Biochemist: The target is a bacterial HTH gntR-type domain-containing protein: MLLLDHKSRLPIYTQLYQEILRLSALGAMVPGEQLPSVRALAQELGVNPNTVQKAYQLLEHDGYICSVPGKGSFLCDMGDEAAKKKREAEQALEHAIRSALENAVSPDEIRALVERILTGGEAT

The starting antibody Fv, numbered sequentially along each chain, is: VH: QVQLVQSGAEVKKPGASVKVSCKASGYTFPLHDIHWVRQAPGQGLEWMGYILAKLNYIKYNEKFKGKATMTSDTSASTAYMELSSLRSDDTAVYYCARIDDNDDGVFLYWGQGTTVTVSS VL: DIVMTQSPSTLSASVGDRVTITCKASQSVEDYVAWYQQKPGKAPKLLISDASSLESGVPSRFSGSGSGTEFTLTISSLQPDDFATYFCQQNFTQHATFGQGTKLEIK

Co-folded model of the target and the binder:
């Protein structure tokens, strides 16, 4: 289930974009899975269909979903642009971990931080 | 406080180009799209498109494809719109605008406007 | 594109009057309509979103109503500060479109 925070300083379409990516990264949504229609999700979330459509268009632009006219939108295997963004994120993560080790953050502290983030804890 | 501050007025000859800037402050610039809206003298408002810097995503009103080019510089928190091959009917005030976080397509924050005058 | 048509184009009224501006959409936009006020030399100012939701800081004499294809902006007791041009705008689609404007002149 997608979660929106109306108190967030992030636009609703950005939150939808990020939440779909998060569910995909955690395996809660898998390639080939059909997303709700724009209007169905908009009704469920109580938001303008335009907002959901914008989020879906951004996800499609980045290669995370594939839209088939008259059939719907599907989570798809990564295209070239999505794969590039994933590699860039992985490199940034590696760099951050190495920097933490160079500044006396222990491997156990790194693991604990990662675990808190992955279980829904947010860094402040 | 969200602020959008635009570059100053421009006077150009037909055939030239112009680049209008929109410097944003008070929020995380790349996470929010910047819209451009024009207003010809004595006329209404016309939406031109938007840019979302984080994703390098641009949506143009089809009327302005080929005329307008939207770019951004995240390190400067600045959006740009360049108009090419200027004609007299490109004379207008050009606004940048940002939506309300909860109301997509509702323009809550506006720049002060940049007047572009195209004359011989 | 969804065409937004305002009427009247110009409206003259006195301080204290109740005035109404109408906006018609070329197709249903549900309640996704915003209203803006624009004074000479200034950027538009958001007054109303979602057809009837008053923006924070906007005087309560402003109100909006309508759904589907017909919308109205009402000023219940016109004040001198209300001399301006007013625009409706649909945000039902990403391609925002505005009405042509209504110039409100105070007698």
């Amino acid at each position: 289930m997608l979660l929106l925070d109306h108190k967030s300083r992030l636009p609703i379409y950005t939150q939808l974009y990020q939440e779909i990516l998060r569910l995909s990264a955690l395996g809660a949504m898998v390639p080939g899975e059909q997303l709700p229609s724009v209007r169905a999700l908009a009704q469920e979330l109580g938001v303008n269909p335009n907002t959901v459509q914008k989020a879906y268009q951004l996800l499609e632009h980045d290669g995370y979903i594939c839209s088939v006219p008259g059939k719907g939108s599907f989570l798809c295997d990564m295209g070239d642009e999505a794969a590039k963004k994933k590699r860039e994120a992985e490199q940034a993560l590696e760099h951050a971990i190495r920097s933490a080790l160079e500044n006396a953050v222990s491997p156990d502290e790194i693991r604990a931080l990662v675990e808190r983030i992955l279980t829904g804890g947010e860094a402040t | 406080q969200v602020q959008l501050v635009q570059s100053g007025a421009e006077v150009k000859k037909p055939g030239a180009s112009v680049k209008v800037s929109c410097k944003a402050s008070g929020y995380t610039f790349p996470l929010h799209d910047i819209h451009w809206v024009r207003q010809a003298p004595g006329q209404g408002l016309e939406w031109m498109g938007y840019i979302l810097a984080k994703l390098n995503y641009i949506k143009y009103n089809e009327k302005f494809k080929g005329k307008a080019t939207m770019t951004s510089d995240t390190s400067a928190s600045t959006a740009y719109m360049e108009l090419s091959s200027l004609r007299s009917d490109d004379t207008a005030v050009y606004y940048c605008a940002r939506i309300d976080d909860n109301d997509d397509g509702v323009f809550l924050y506006w720049g002060q406007g940049t007047t572009v005058t195209v004359s011989s | 594109d969804i065409v937004m048509t305002q009427s009247p184009s110009t409206l003259s009224a006195s301080v204290g009057d109740r005035v109404t501006i109408t906006c018609k959409a070329s197709q249903s936009v549900e309640d996704y309509v915003a209203w803006y006020q624009q004074k000479p030399g200034k950027a538009p100012k958001l007054l109303i979103s979602d057809a009837s939701s008053l923006e924070s800081g906007v005087p309560s004499r402003f109100s909006g109503s309508g759904s589907g294809t017909e919308f109205t902006l009402t000023i219940s007791s016109l004040q001198p500060d209300d001399f301006a041009t007013y625009f409706c705008q649909q945000n039902f689609t990403q391609h925002a479109t505005f009405g042509q404007g209504t110039k409100l002149e105070i007698k």

Structural biologist: All structures and binding outcomes here are computed, not measured.

Biochemist: What do heavy Tyr50Lys and light Tyr32Trp do in the first trial?

Structural biologist: Heavy Tyr50 rests against target Lys54, and light Tyr32 against target Asn48 and Pro49. Predicted affinity falls. The variant cannot be placed reliably, though a lysine facing Lys54 might be repelled.

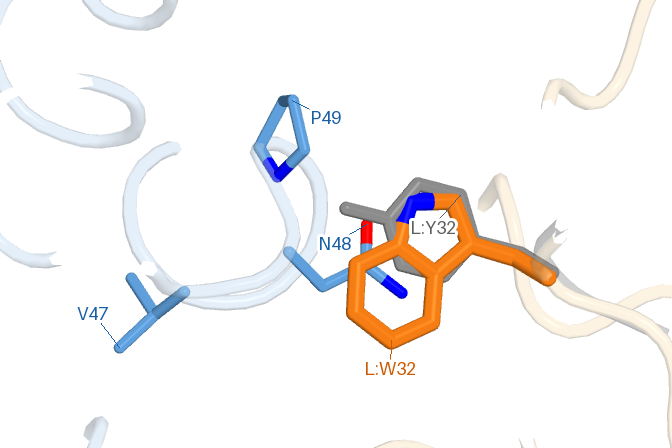
Light Tyr32Trp is overlaid on the earlier pose near target Val47, Asn48 and Pro49, with the old side chain gray, the new orange and the target blue. Each close-up shows one of several predicted models, with close polar atoms joined by dashes; the description keeps to bonds found in a majority of the models.

Biochemist: What about heavy Asp33Pro with heavy Asn102Ile?

Structural biologist: Asp33 hydrogen-bonds to target Tyr13 through backbone and side chain and forms a salt bridge with target Lys54; Asn102 grazes target His6 and Ile12. Predicted affinity is far lower. No dependable pose emerges, but proline lacks both the charge and a backbone NH, which may matter.

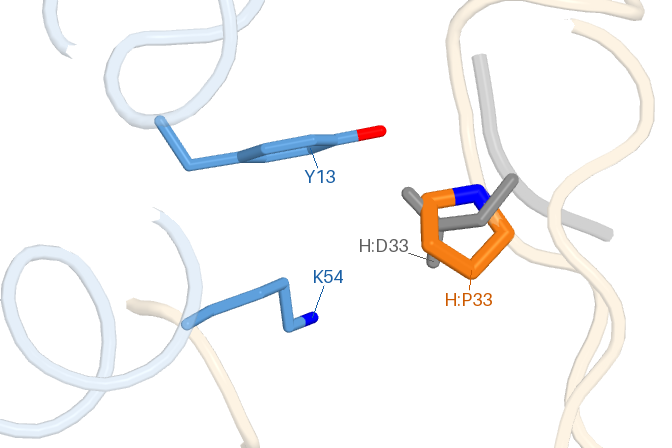
Heavy Asp33Pro is shown with target Tyr13 and Lys54.

Biochemist: And light Asn91His?

Structural biologist: Its backbone hydrogen-bonds to target Asn48 and Asn50. Predicted affinity is about the same, so the start remains the incumbent. Histidine keeps both bonds, presumably because they need no particular side chain.

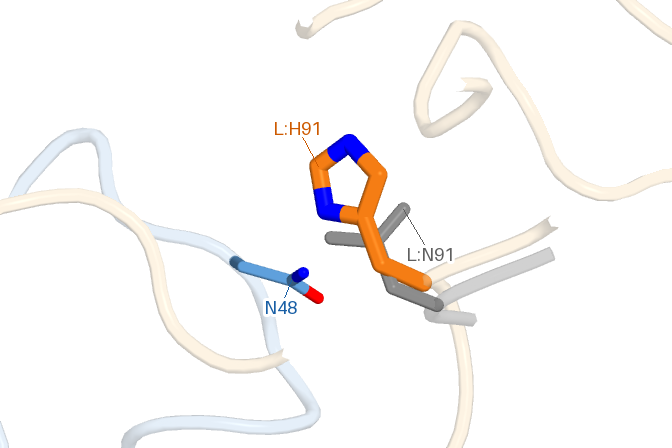
Light Asn91His appears beside target Asn48.

Biochemist: How do heavy Asp33Thr and light Gln94Thr fare?

Structural biologist: Asp33 holds target Tyr13 and Lys54, while Gln94 touches that lysine and hydrogen-bonds to target Asn50 and Gln57. The variant is predicted to bind much more weakly. Its pose is uncertain; lost charge and shorter reach could both contribute.

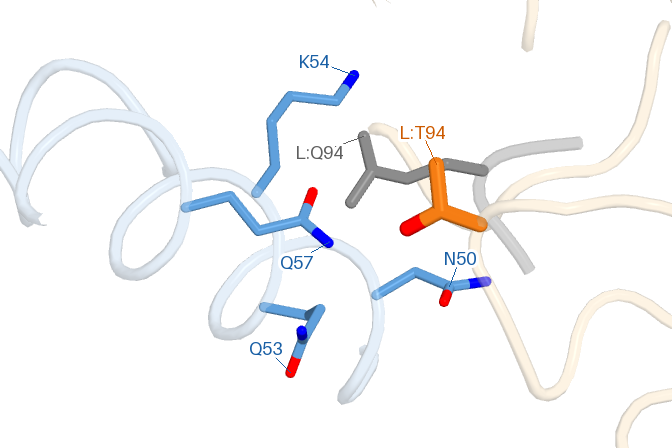
Light Gln94Thr is drawn with target Asn50, Gln53, Lys54 and Gln57.

Biochemist: What follows from heavy Leu31Asp and heavy Asp101Ser?

Structural biologist: Leu31 contacts target Leu10, and Asp101 shares a backbone-to-backbone hydrogen bond with target Ile12. Predicted affinity rises, making this the incumbent. Both contacts persist, and Ser101 adds a hydrogen bond to the backbone of target Arg9. That may explain the gain, though neither replacement is tested alone.

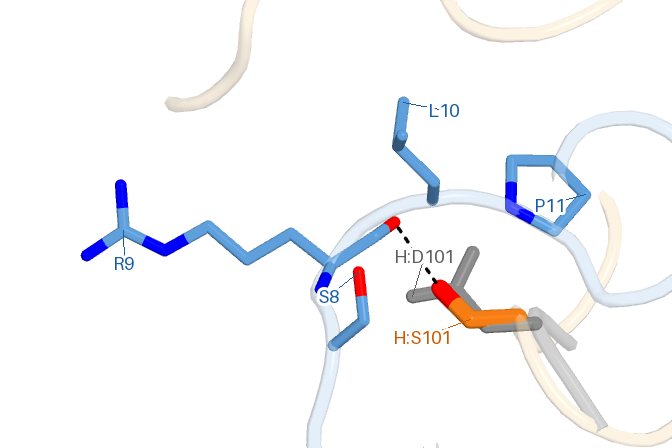
Heavy Asp101Ser is shown with target Ser8, Arg9, Leu10 and Pro11.

Biochemist: And light Phe92Tyr?

Structural biologist: Phe92 lies against target Pro49. Predicted affinity is essentially unchanged, and phenylalanine stays. Tyrosine only skims target Asn48, Pro49 and Asn50, so its hydroxyl seems to add little.

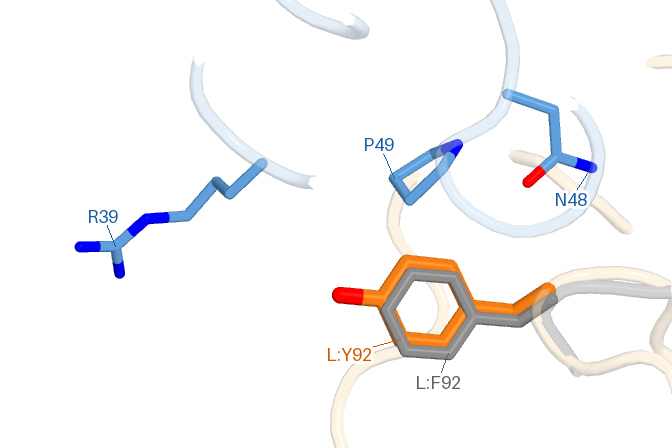
Light Phe92Tyr appears with target Arg39, Asn48 and Pro49.

Biochemist: What about heavy Tyr57Asp with light Phe92Leu?

Structural biologist: Tyr57 covers Leu58 and His61 on a target helix, and Phe92 meets target Pro49. Predicted affinity falls sharply. Leu92 still reaches Pro49, but Asp57 retains only Leu58. Other contacts with target Tyr13, Lys54 and Asn50 also disappear. A short, charged side chain probably substitutes poorly for Tyr57's ring, although Leu92 may share the cost.

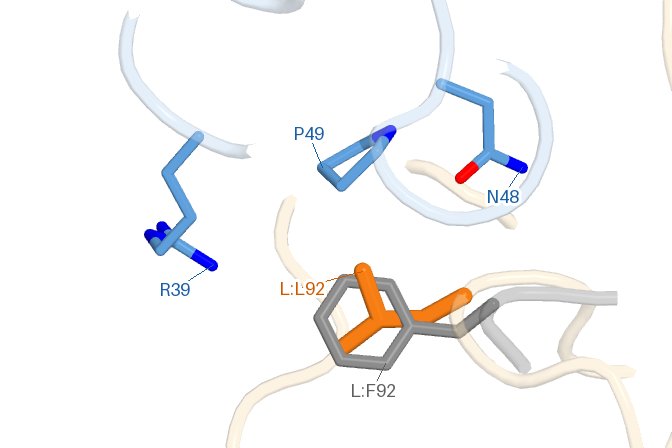
Light Phe92Leu is drawn with target Arg39, Asn48 and Pro49.

Biochemist: And heavy Tyr50Glu with light Asn91Gln?

Structural biologist: Tyr50 leans on target Lys54, and Asn91's backbone bonds to target Asn48 and Asn50. Predicted affinity is lower. Yet Gln91 keeps those bonds and Glu50 forms a salt bridge with Lys54, while other contacts come and go. Perhaps the bridge cannot repay losing the ring and stripping water from a new charge.

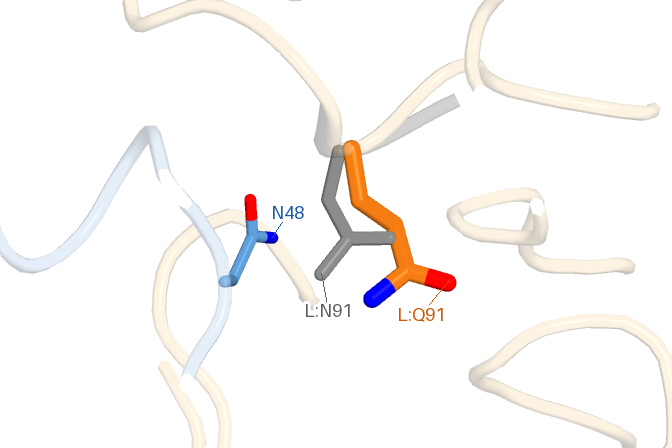
Light Asn91Gln is shown beside target Asn48.

Biochemist: What do heavy Leu55Lys and light Asp31Lys do?

Structural biologist: Leu55 touches target Tyr17 and Leu58; light Asp31 has no consistent partner. This variant is predicted to bind more tightly and becomes the incumbent. Lys55 lies along Tyr17, hydrogen-bonds to it and forms a salt bridge with target Asp62, though heavy Asp33 loses some contact with target Tyr13. Lys55's bonds are a plausible cause, but light Lys31, still unengaged, could act through overall charge.

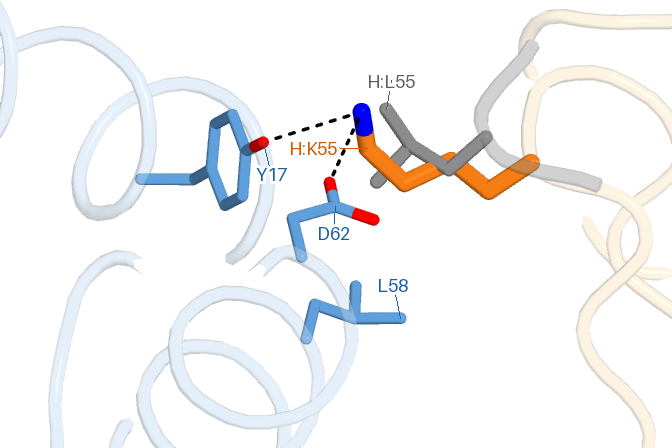
Heavy Leu55Lys appears with target Tyr17, Leu58 and Asp62.

Biochemist: And heavy Ile99Ala?

Structural biologist: In the incumbent, Ile99 only brushes target Tyr13. Predicted affinity is higher, so alanine carries forward. It makes no lasting contact itself, but heavy Asp104 now settles against Tyr13, suggesting that removing bulk makes room for a neighbor.

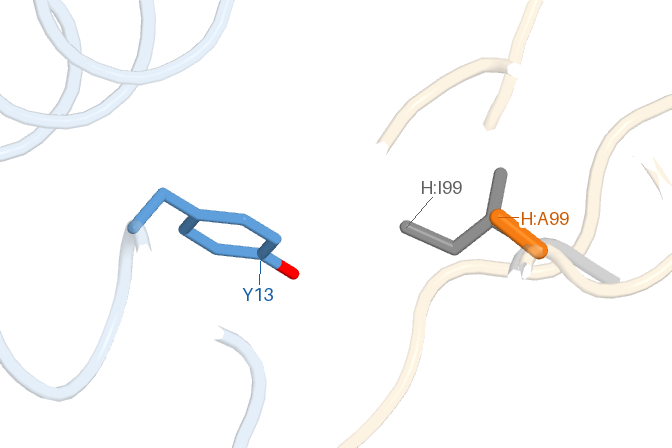
Heavy Ile99Ala is drawn with target Tyr13.

Biochemist: How about heavy His35Glu and heavy Asp104Ser?

Structural biologist: His35 just reaches target Lys54, while Asp104 forms a salt bridge with it and touches target Tyr13. Predicted affinity falls. Glu35 remains marginal, Ser104 hydrogen-bonds to target Thr51, and light Thr93's backbone bonds to target Asn50. These apparently cannot make up for Asp104's contacts.

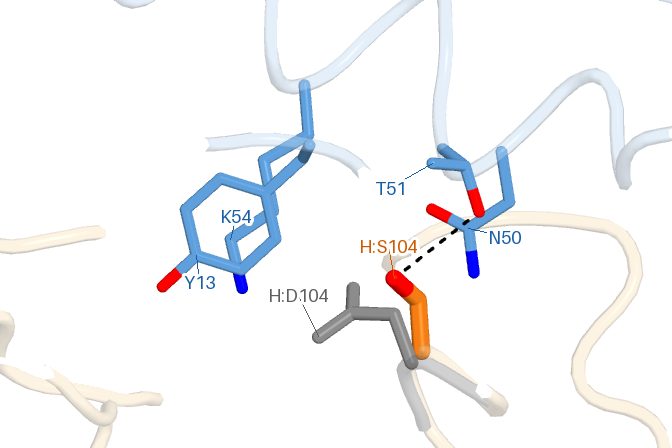
Heavy Asp104Ser is shown with target Tyr13, Asn50, Thr51 and Lys54.

Biochemist: What happens with heavy Ser101Trp and light Tyr32Ile?

Structural biologist: Ser101 bonds to the target backbone at Arg9 and Ile12, and Tyr32 covers target Asn48 and Pro49. Predicted affinity is much lower. Trp101 touches target His6, Arg9 and Ile12 but forfeits the Arg9 bond, and heavy Asn102 loses His6. Ile32 keeps only Asn48, and light Phe92 also loses Pro49. Crowding at one site and thinner coverage at the other may both hurt.

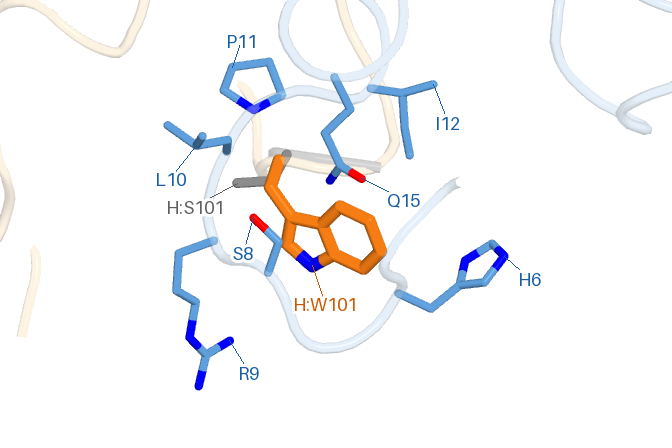
Heavy Ser101Trp appears among target residues including His6, Arg9 and Ile12.

Biochemist: And heavy Asp33Gly alone?

Structural biologist: Asp33 hydrogen-bonds to target Tyr13 and pairs with target Lys54. Predicted affinity falls steeply. No trustworthy pose results, but losing the carboxylate would also account for the proline and threonine trials.

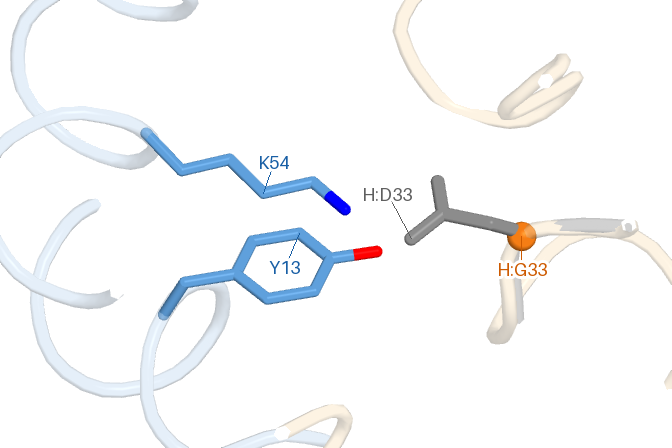
Heavy Asp33Gly is overlaid on the earlier pose with target Tyr13 and Lys54.

Biochemist: What about heavy Tyr50Gln with heavy Asn102Leu?

Structural biologist: Tyr50 contacts target Lys54, and Asn102 now touches target His6 and bonds to its backbone. The variant is predicted to bind more weakly. Leu102 contacts target His6 and Ile12 without that bond, Gln50 scarcely reaches Lys54, and heavy Asp104 loses its salt bridge. Those losses probably outweigh a new hydrogen bond from heavy Tyr57 to target Gln57.

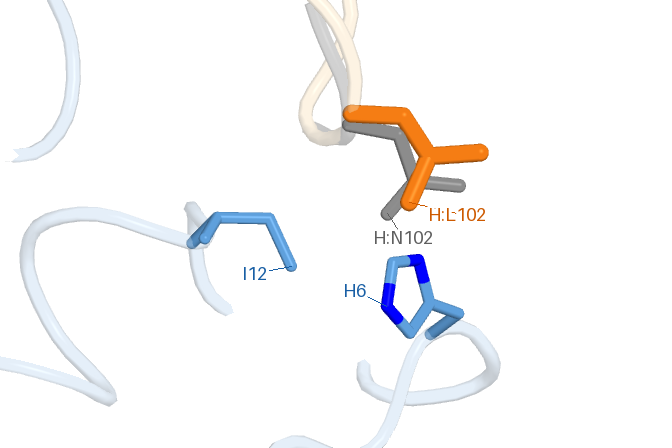
Heavy Asn102Leu is drawn with target His6 and Ile12.

Biochemist: And heavy Asp31Tyr with light Phe92Thr?

Structural biologist: Heavy Asp31 touches target Leu10, and Phe92 target Pro49. Predicted affinity is far lower. Tyr31 keeps Leu10, while Thr92 only skims target Asn48, Pro49 and Asn50. Tyrosine did likewise there without penalty, so the contacts leave this drop unexplained.

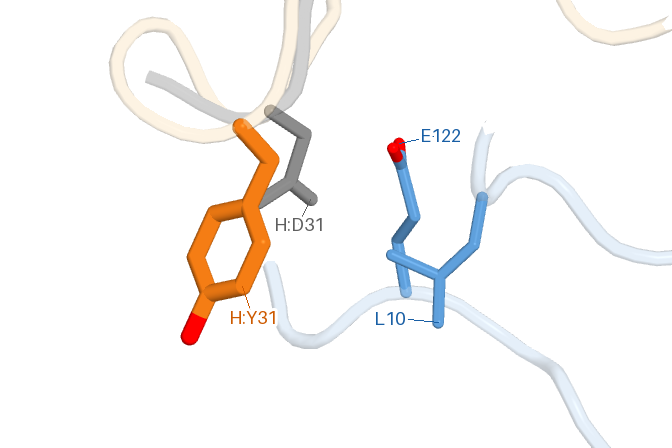
Heavy Asp31Tyr is shown with target Leu10 and Glu122.

Biochemist: What does heavy Lys55Ile do?

Structural biologist: Lys55 bonds to target Tyr17 and Asp62. Predicted affinity falls, and the incumbent stands. Isoleucine touches target Leu58 and Asp62 but makes neither bond, although heavy Asp33 regains a backbone bond to target Tyr13. This single replacement suggests that lysine's charged tip matters.

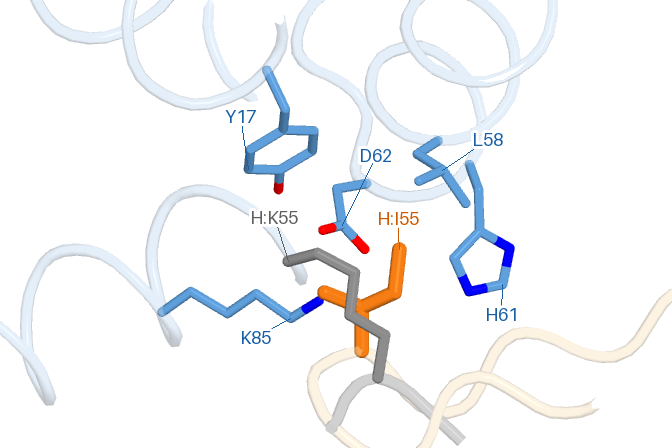
Heavy Lys55Ile appears with target residues including Tyr17, Leu58 and Asp62.

Biochemist: Which design is best overall?

Structural biologist: The one carrying heavy Leu31Asp, Leu55Lys, Ile99Ala and Asp101Ser, plus light Asp31Lys. Its interface is confidently modelled, and its predicted affinity is far higher than the start's: VH: QVQLVQSGAEVKKPGASVKVSCKASGYTFPDHDIHWVRQAPGQGLEWMGYILAKKNYIKYNEKFKGKATMTSDTSASTAYMELSSLRSDDTAVYYCARADSNDDGVFLYWGQGTTVTVSS VL: DIVMTQSPSTLSASVGDRVTITCKASQSVEKYVAWYQQKPGKAPKLLISDASSLESGVPSRFSGSGSGTEFTLTISSLQPDDFATYFCQQNFTQHATFGQGTKLEIK

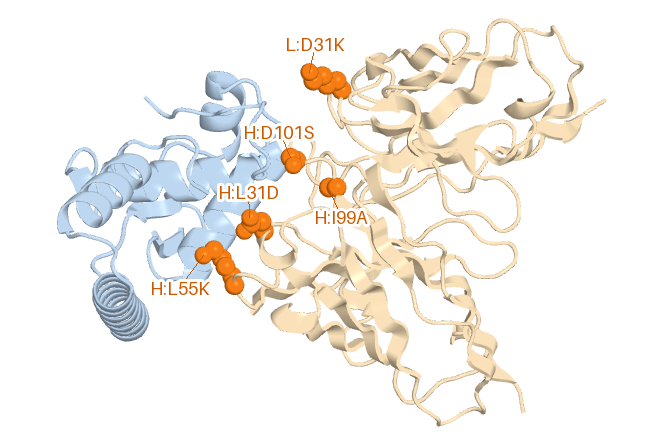
The final complex shows the target in pale blue, the binder in pale orange and the changed side chains as orange spheres.

Biochemist: What does this target want from a binder?

Structural biologist: The predictions favor surrounding target Lys54 and Tyr13 with aspartates at heavy 33 and 104, an aromatic ring at heavy 50 and a small residue at heavy 99. Along the target helices, they favor lysine at heavy 55 for Tyr17 and Asp62, tyrosine at heavy 57 for Leu58 and His61, and glutamine at light 94 for Gln57. Compact polar residues at heavy 101 and 102 suit the backbone of the target's N-terminal loop, and rings at light 32 and 92 suit the area around target Pro49. Light 91 works through its backbone and tolerates histidine.

They disfavor removing heavy Asp33 above all, along with trading the interface rings for smaller or charged residues, putting bulk at heavy 101, or making heavy 55 purely hydrophobic. The preferences at heavy 33, 55 and 99 rest on single replacements; most others come from pairs and are less certain.